Designing a minibinder against a ribosome hibernation promoting factor

The target was a ribosome hibernation promoting factor from an unclassified Lentisphaerota bacterium, possibly a single domain of the protein.

Target sequence: MEVIISGRHLDIDDALREYIQEKLARLEDEYPKLTTARVVLEFERSWRVVEAHIHGKHLTLDATAKSRDFAASVDSVIDKLERQLRKHLERIQEHRLSGREQNIVNPPEEPVEDDDFEDDFELEELEEEVVETAE

Starting binder, 63 residues: SPEEEARRRRRADEMLRLARRSIRRNPGQPERTYRQFHNLFGGGSPDIEAYLRERFEAIVAAL

Folding the sequences together gives this model.
Amino acid sequence: MEVIISGRHLDIDDALREYIQEKLARLEDEYPKLTTARVVLEFERSWRVVEAHIHGKHLTLDATAKSRDFAASVDSVIDKLERQLRKHLERIQEHRLSGREQNIVNPPEEPVEDDDFEDDFELEELEEEVVETAE
Amino acid sequence: SPEEEARRRRRADEMLRLARRSIRRNPGQPERTYRQFHNLFGGGSPDIEAYLRERFEAIVAAL
């Protein structure tokens, strides 16, 4: 997997670079068909922001996290990517197991929206949309 | 809390594993390597700091 790590207005020391590379290498061990990873690090006031964009065969993953230190932000991004990968692999594996039964249901073309945040987003969006529509 | 202490311990162990690998790859400046990883992972409780220092000295002694 090709890994590109860049900082916006910051220098990335060897320890931070090795940490990110190690985490991405662990993801590649779980899904060897990953091809590229781009990681962008940035300060946002007091926050350490990490943004990752990963591509693989028939797969695109994006995640962002911020915290008070870059290692924690990297951990959060990797956790988000790993959850997306695991859901993707489980759908593929479920289709393979059903292959003897020939389940033709295709996986979603985009990353699966995570159910653990969907209720909060929909409630907030629905309230705003209903107010605008009622006018 | 016991869960937070366990998380900090796992984080310290991850730091040590990465630092050891980095030191073995480039053993000329083990103190510099330790400082970079320590800065990256942030500070811990006195117990965690003592654990980190003990394990780091063992890594260097094994070189």

The site centered on two helical stretches of the target, Asp14 to Lys23 and Phe70 to Asp75, with the loop residues Asp13 and Asp69 alongside. It combined the nonpolar side chains of Ala15, Leu16, Phe70 and Ala71 with the ring of Tyr19 and several acidic groups. All structures and outcomes here were computed, and no experiment supports them. Each trial altered the current lead, the best design up to that point, and was compared with it.

1. The first trial put valine in place of the binder's Leu18, in helix 1, and tryptophan in place of Phe41, in helix 2. Both original residues lay against the target's Tyr19, and the leucine also touched Glu22. The variant ranked lower. It could not be placed reliably on the target, and either the shorter branch or the bulkier ring may have spoiled the fit.

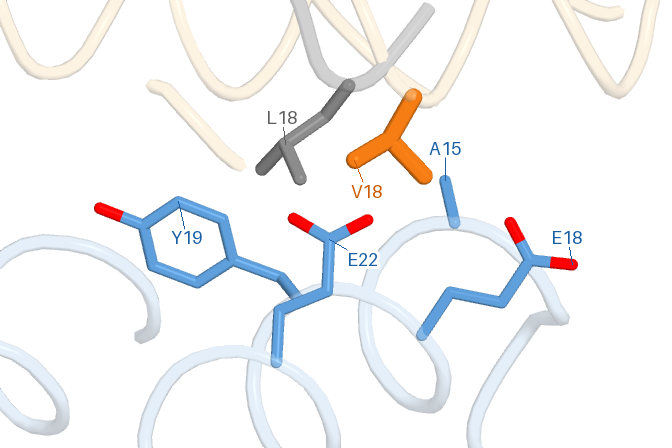
Valine in place of binder Leu18 near target Ala15, Glu18, Tyr19 and Glu22, with the old side chain gray, the new one orange and target residues blue. Dashes in these pictures mark polar contacts in a single prediction; a bond that most other predictions lack is treated as absent in the text.

2. Threonine went in place of the binder's Arg17, and methionine in place of Leu40. The arginine, in helix 1, formed a salt bridge with the target's Glu22 and lay near its like-charged Arg26. The leucine, in helix 2, rested on target Leu16, Tyr19, Phe70 and Ala71. The result was a predicted loss, with no dependable binding geometry. Removing the charge or reshaping the nonpolar contact could each have been responsible.

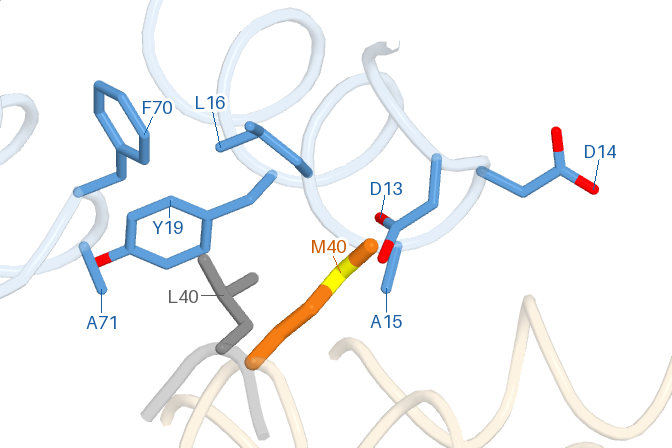
Methionine in place of binder Leu40, overlaid on the earlier pose, near target Leu16, Tyr19, Phe70 and Ala71.

3. The binder received isoleucine in place of Leu40, which met the same four target residues, and leucine in place of Phe41, which met target Tyr19. The ranking hardly moved, and the starting design remained the current lead. The variant's position on the target was uncertain, so the tie did not show that these side chains made equivalent contacts.

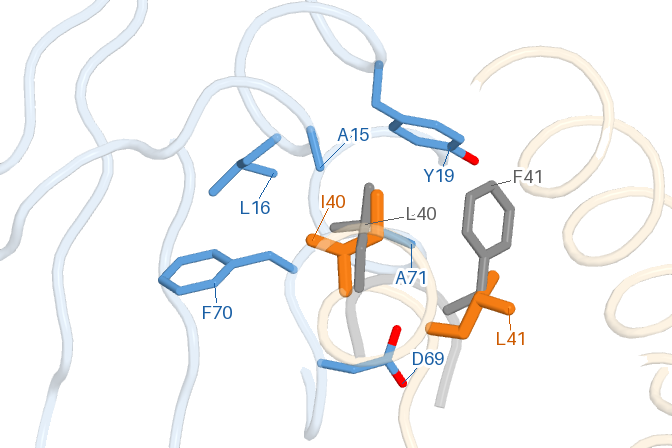
Isoleucine and leucine in place of binder Leu40 and Phe41, near target Leu16, Tyr19, Phe70 and Ala71.

4. Aspartate was tried in place of the binder's Glu14, with lysine in place of Arg17. The glutamate, in helix 1, touched the target's Tyr19, paired with Lys23 and sat near the like charge of Asp75; the arginine paired with Glu22. These changes were predicted to weaken binding, and no convincing arrangement emerged. Both preserved charge, suggesting that reach or shape mattered for at least one.

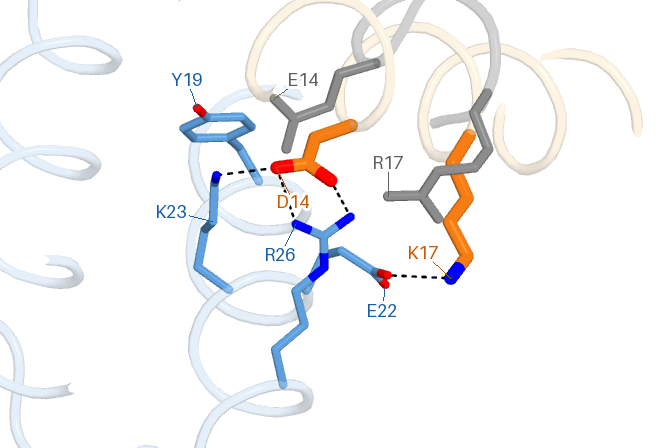
Aspartate and lysine in place of binder Glu14 and Arg17, near target Tyr19, Glu22, Lys23 and Arg26.

5. This trial put leucine in place of the binder's Ser22, a helix 1 residue that only grazed the target's Glu18, and proline in place of Gly43, a loop residue with no lasting target contact. The variant ranked higher and became the current lead. Leu22 settled against target Asp14, while Pro43 stayed clear. Binder Leu18 gained contact with target Glu18, and binder Glu14 moved away from target Tyr19 and Asp75. Added packing or a stiffer loop could have helped, but neither change was tested alone.

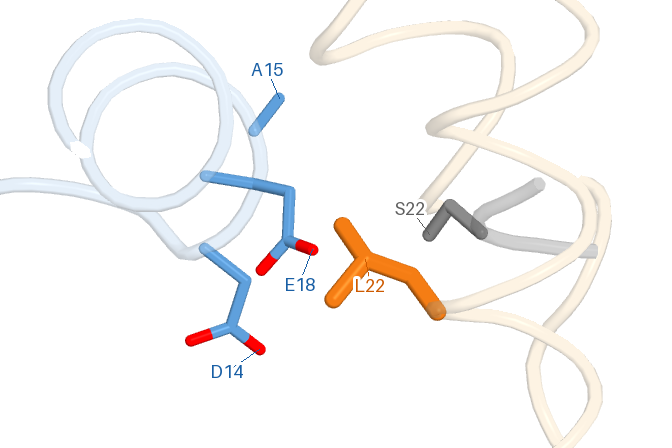
Leucine in place of binder Ser22, near target Asp14, Ala15 and Glu18.

6. Methionine in place of the binder's Arg11, in helix 1, was combined with lysine in place of Leu22. The arginine formed a salt bridge with the target's Asp75, and the leucine leaned on Asp14. A large predicted loss followed, and the docking became unreliable. Methionine could not form the salt bridge, and a lysine near the acidic Asp14 apparently did not compensate.

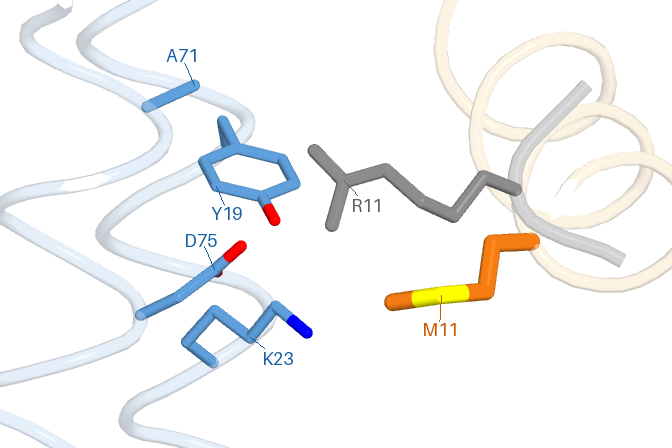
Methionine in place of binder Arg11, overlaid on the earlier pose, near target Tyr19, Lys23, Ala71 and Asp75.

7. The only change was serine in place of the binder's Gln36, a helix 2 residue lying against the target's Asp13. It was inferior by the score and left the binder's placement in doubt. Serine was probably too short to maintain that contact.

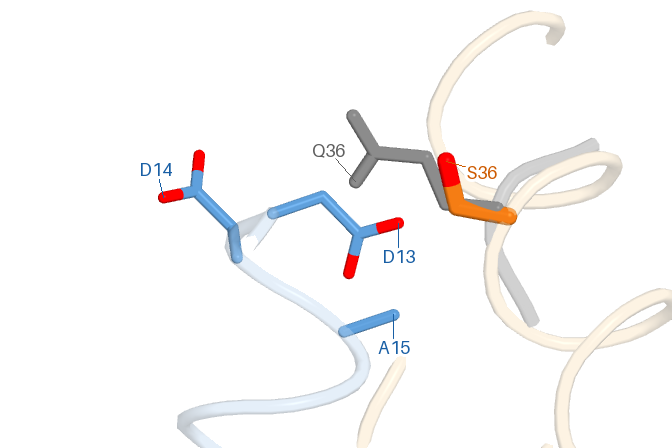
Serine in place of binder Gln36, overlaid on the earlier pose, near target Asp13, Asp14 and Ala15.

8. Alanine went in place of the binder's Phe37, whose ring projected from helix 2 onto the target's Ala15. The change was predicted to stabilize the complex greatly and was carried forward. Ala37 scarcely reached Ala15, but binder Glu14 returned to target Tyr19 and hydrogen-bonded to it, although it again neared Asp75. Binder Glu14 and Arg17 both drew away from target Arg26, and binder Leu18 left target Glu22. The ring may have propped the surfaces apart, so that removing it let the binder seat better.

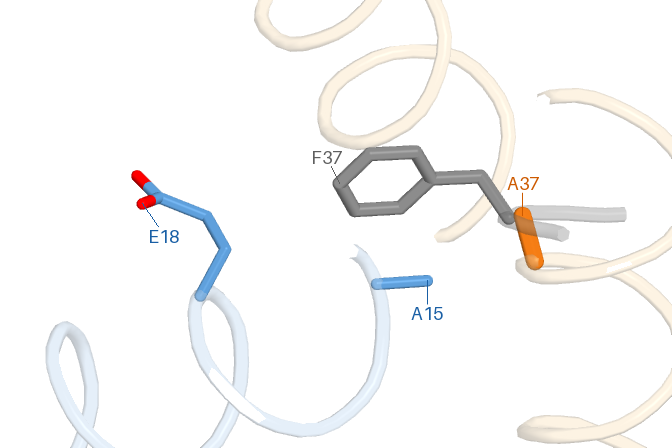
Alanine in place of binder Phe37, near target Ala15 and Glu18.

9. Methionine was introduced in place of both Arg25 and Leu40 of the binder. The arginine, in helix 1, paired with the target's Glu18. The leucine by now touched target Ala15, Leu16, Tyr19, Phe70 and Ala71, and its backbone hydrogen-bonded to the backbones of the last two. The variant ranked far lower and had no trustworthy pose. A flexible, unbranched side chain may have filled Leu40's niche poorly, though the salt bridge was removed too.

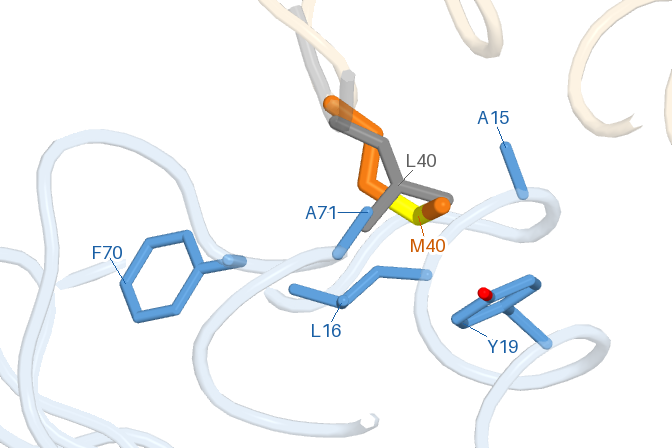
Methionine in place of binder Leu40, near target Ala15, Leu16, Tyr19, Phe70 and Ala71.

10. The binder took valine in place of Ala19, in helix 1, and glutamate in place of Gln29, in a loop. Neither original residue consistently touched the target. The variant was superior by the score and became the current lead. The new residues also stayed off the target, so contacts did not explain the predicted gain.

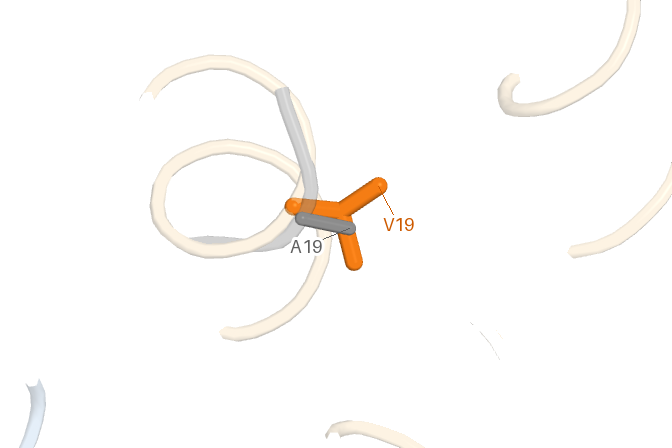
Valine in place of binder Ala19, with no target residue close enough to be drawn.

11. Phenylalanine in place of the binder's Arg21 was paired with alanine in place of Leu40. The arginine, in helix 1, lay along the target's Glu18 and formed salt bridges with both Glu18 and Glu22; the leucine filled the niche beside Phe70. The pair was predicted to destabilize the complex severely, and no clear binding mode remained. An uncharged ring between two acids and an underfilled niche were both plausible causes.

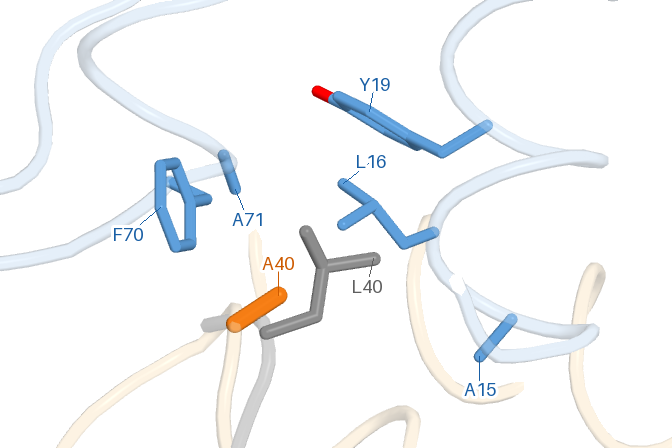
Alanine in place of binder Leu40, overlaid on the earlier pose, near target Ala15, Leu16, Tyr19, Phe70 and Ala71.

12. Proline went in place of the binder's Gln36, which still rested on the target's Asp13. This design ranked much lower. Pro36 merely brushed target Asp13 and Ala15, binder Leu40 lost contact with Ala15, and binder Arg17 approached the like charge of target Arg26. Like serine, proline lacked glutamine's reach, and it may also have distorted helix 2.

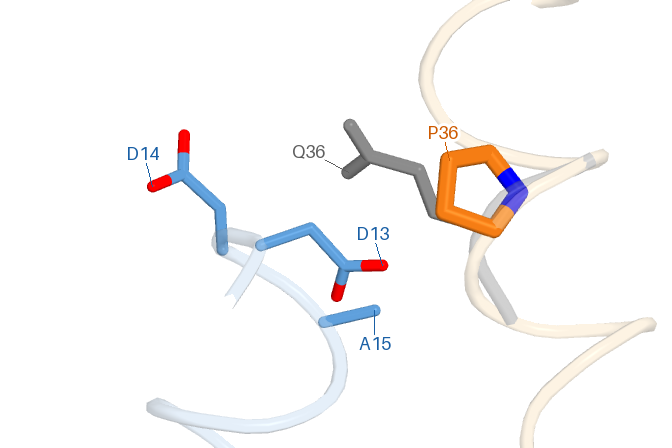
Proline in place of binder Gln36, near target Asp13, Asp14 and Ala15.

13. The changes were phenylalanine in place of the binder's Arg11, which now paired with the target's Asp69 as well as Asp75, and tyrosine in place of Leu40, in the nonpolar niche. The variant was far inferior by the score and could not be positioned with confidence. Phenylalanine offered the acids no countercharge, and tyrosine may have been too large, but the effects could not be separated.

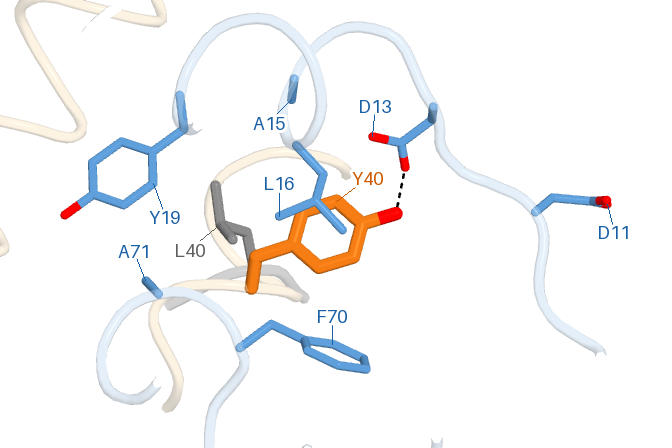
Tyrosine in place of binder Leu40, near target Ala15, Leu16, Tyr19, Phe70 and Ala71.

14. Tyrosine was tried in place of the binder's Arg25, a salt-bridge partner of the target's Glu18. The variant ranked about level, and the current lead was kept. Tyr25 made only glancing contact with Glu18. The bridge seemed dispensable, perhaps because binder Arg21 could pair with the same acid, which pointed toward the Leu40 change as the larger problem in trial 9.

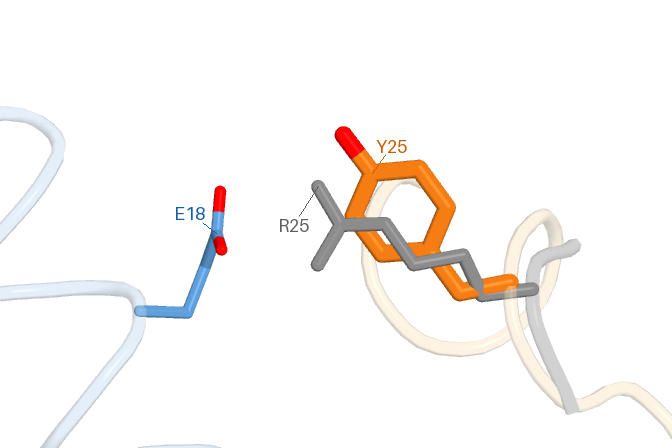
Tyrosine in place of binder Arg25, near target Glu18.

15. Leucine went in place of the binder's Phe41, which now covered the target's Tyr19 and Ala71. The change was predicted to weaken binding sharply. Leu41 held no persistent contact, and binder Leu40 lost its packing and backbone hydrogen bond with target Phe70. Binder Arg11 also lost its bridge to target Asp75, and binder Arg17 neared target Arg26. The ring probably steadied its neighbors in this pose. The tie in trial 3 had involved a second change and an earlier lead, which perhaps had less to lose.

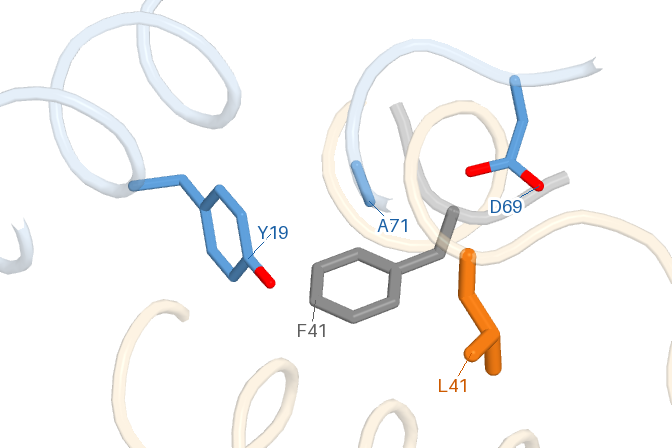
Leucine in place of binder Phe41, near target Tyr19, Asp69 and Ala71.

16. Methionine was tried in place of the same Phe41, the binder's contact with target Tyr19 and Ala71. It too brought a large predicted loss. Met41 reached Tyr19 but not Ala71, and binder Leu40 lost both backbone hydrogen bonds and its packing on target Phe70. A salt bridge gained between binder Arg17 and target Glu22 did not offset this. Nonpolar character alone seemed insufficient without the flat, rigid ring.

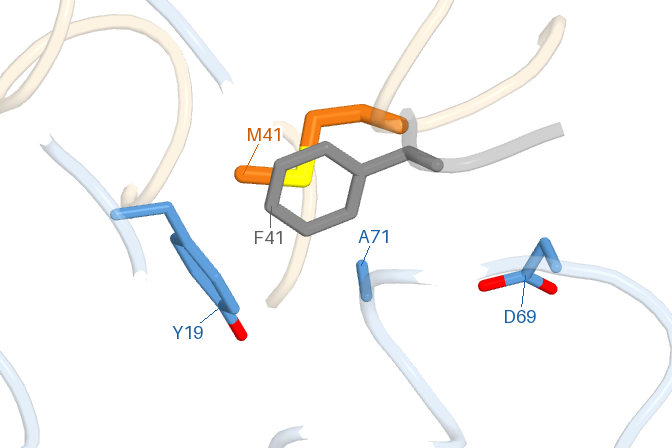
Methionine in place of binder Phe41, near target Tyr19, Asp69 and Ala71.

17. The binder received proline in place of Arg21, which paired with the target's Glu18 and Glu22, and methionine in place of Arg25, which paired with Glu18. The variant ranked far lower, with no credible placement. The changes removed both of Glu18's positive partners, and proline may have kinked helix 1. Given trial 14, the change at position 21 was the likelier cause.

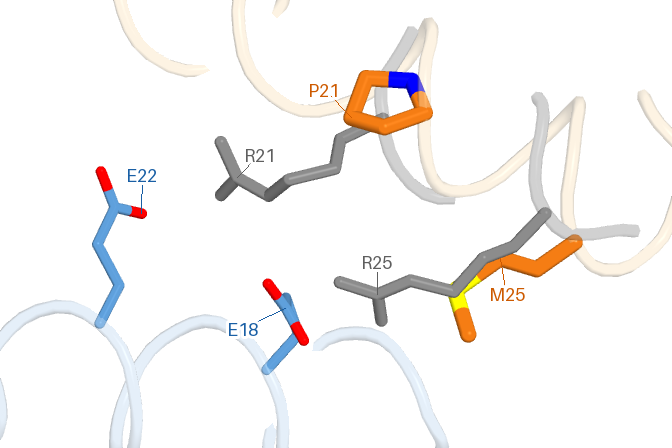
Proline and methionine in place of binder Arg21 and Arg25, overlaid on the earlier pose, near target Glu18 and Glu22.

The best design was the lead from trial 10, carrying Val19, Leu22, Glu29, Ala37 and Pro43. It ranked far higher than the starting binder, and its interface was predicted with confidence.

Final sequence: SPEEEARRRRRADEMLRLVRRLIRRNPGEPERTYRQAHNLFGPGSPDIEAYLRERFEAIVAAL

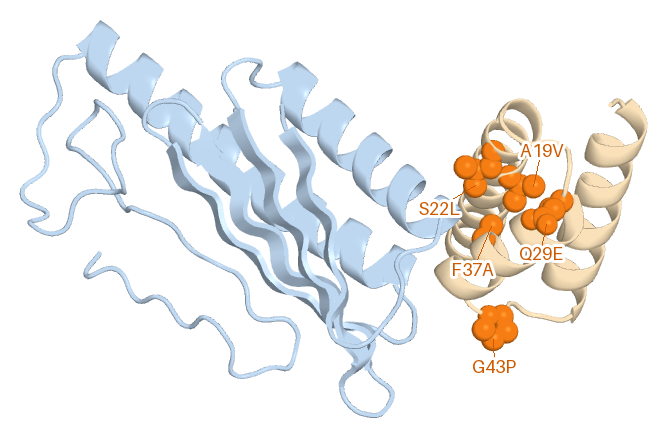
The final complex, with the target pale blue, the binder pale orange and side chains that differ from the start as orange spheres.

The predictions favored a nonpolar center on the binder: Leu40 among the target's Ala15, Leu16, Tyr19, Phe70 and Ala71, hydrogen-bonded through its backbone, and the ring of Phe41 over Tyr19 and Ala71. Leu40 was never changed alone, but no variant lacking it docked convincingly. Single changes supported a small side chain at binder position 37 and glutamine's reach at 36, facing target Asp13. With less direct evidence, the predictions favored binder leucines at 18 and 22 along the target's Asp14 to Tyr19 stretch, and binder Glu14 against target Tyr19 and Lys23. They also favored binder Arg11 and Arg21 opposite the target's acidic pairs, Asp69 with Asp75 and Glu18 with Glu22, whereas position 25 tolerated tyrosine. They argued against a bulky ring at binder position 37, a nonaromatic residue at 41, serine at 36, and proline within the contacting helices.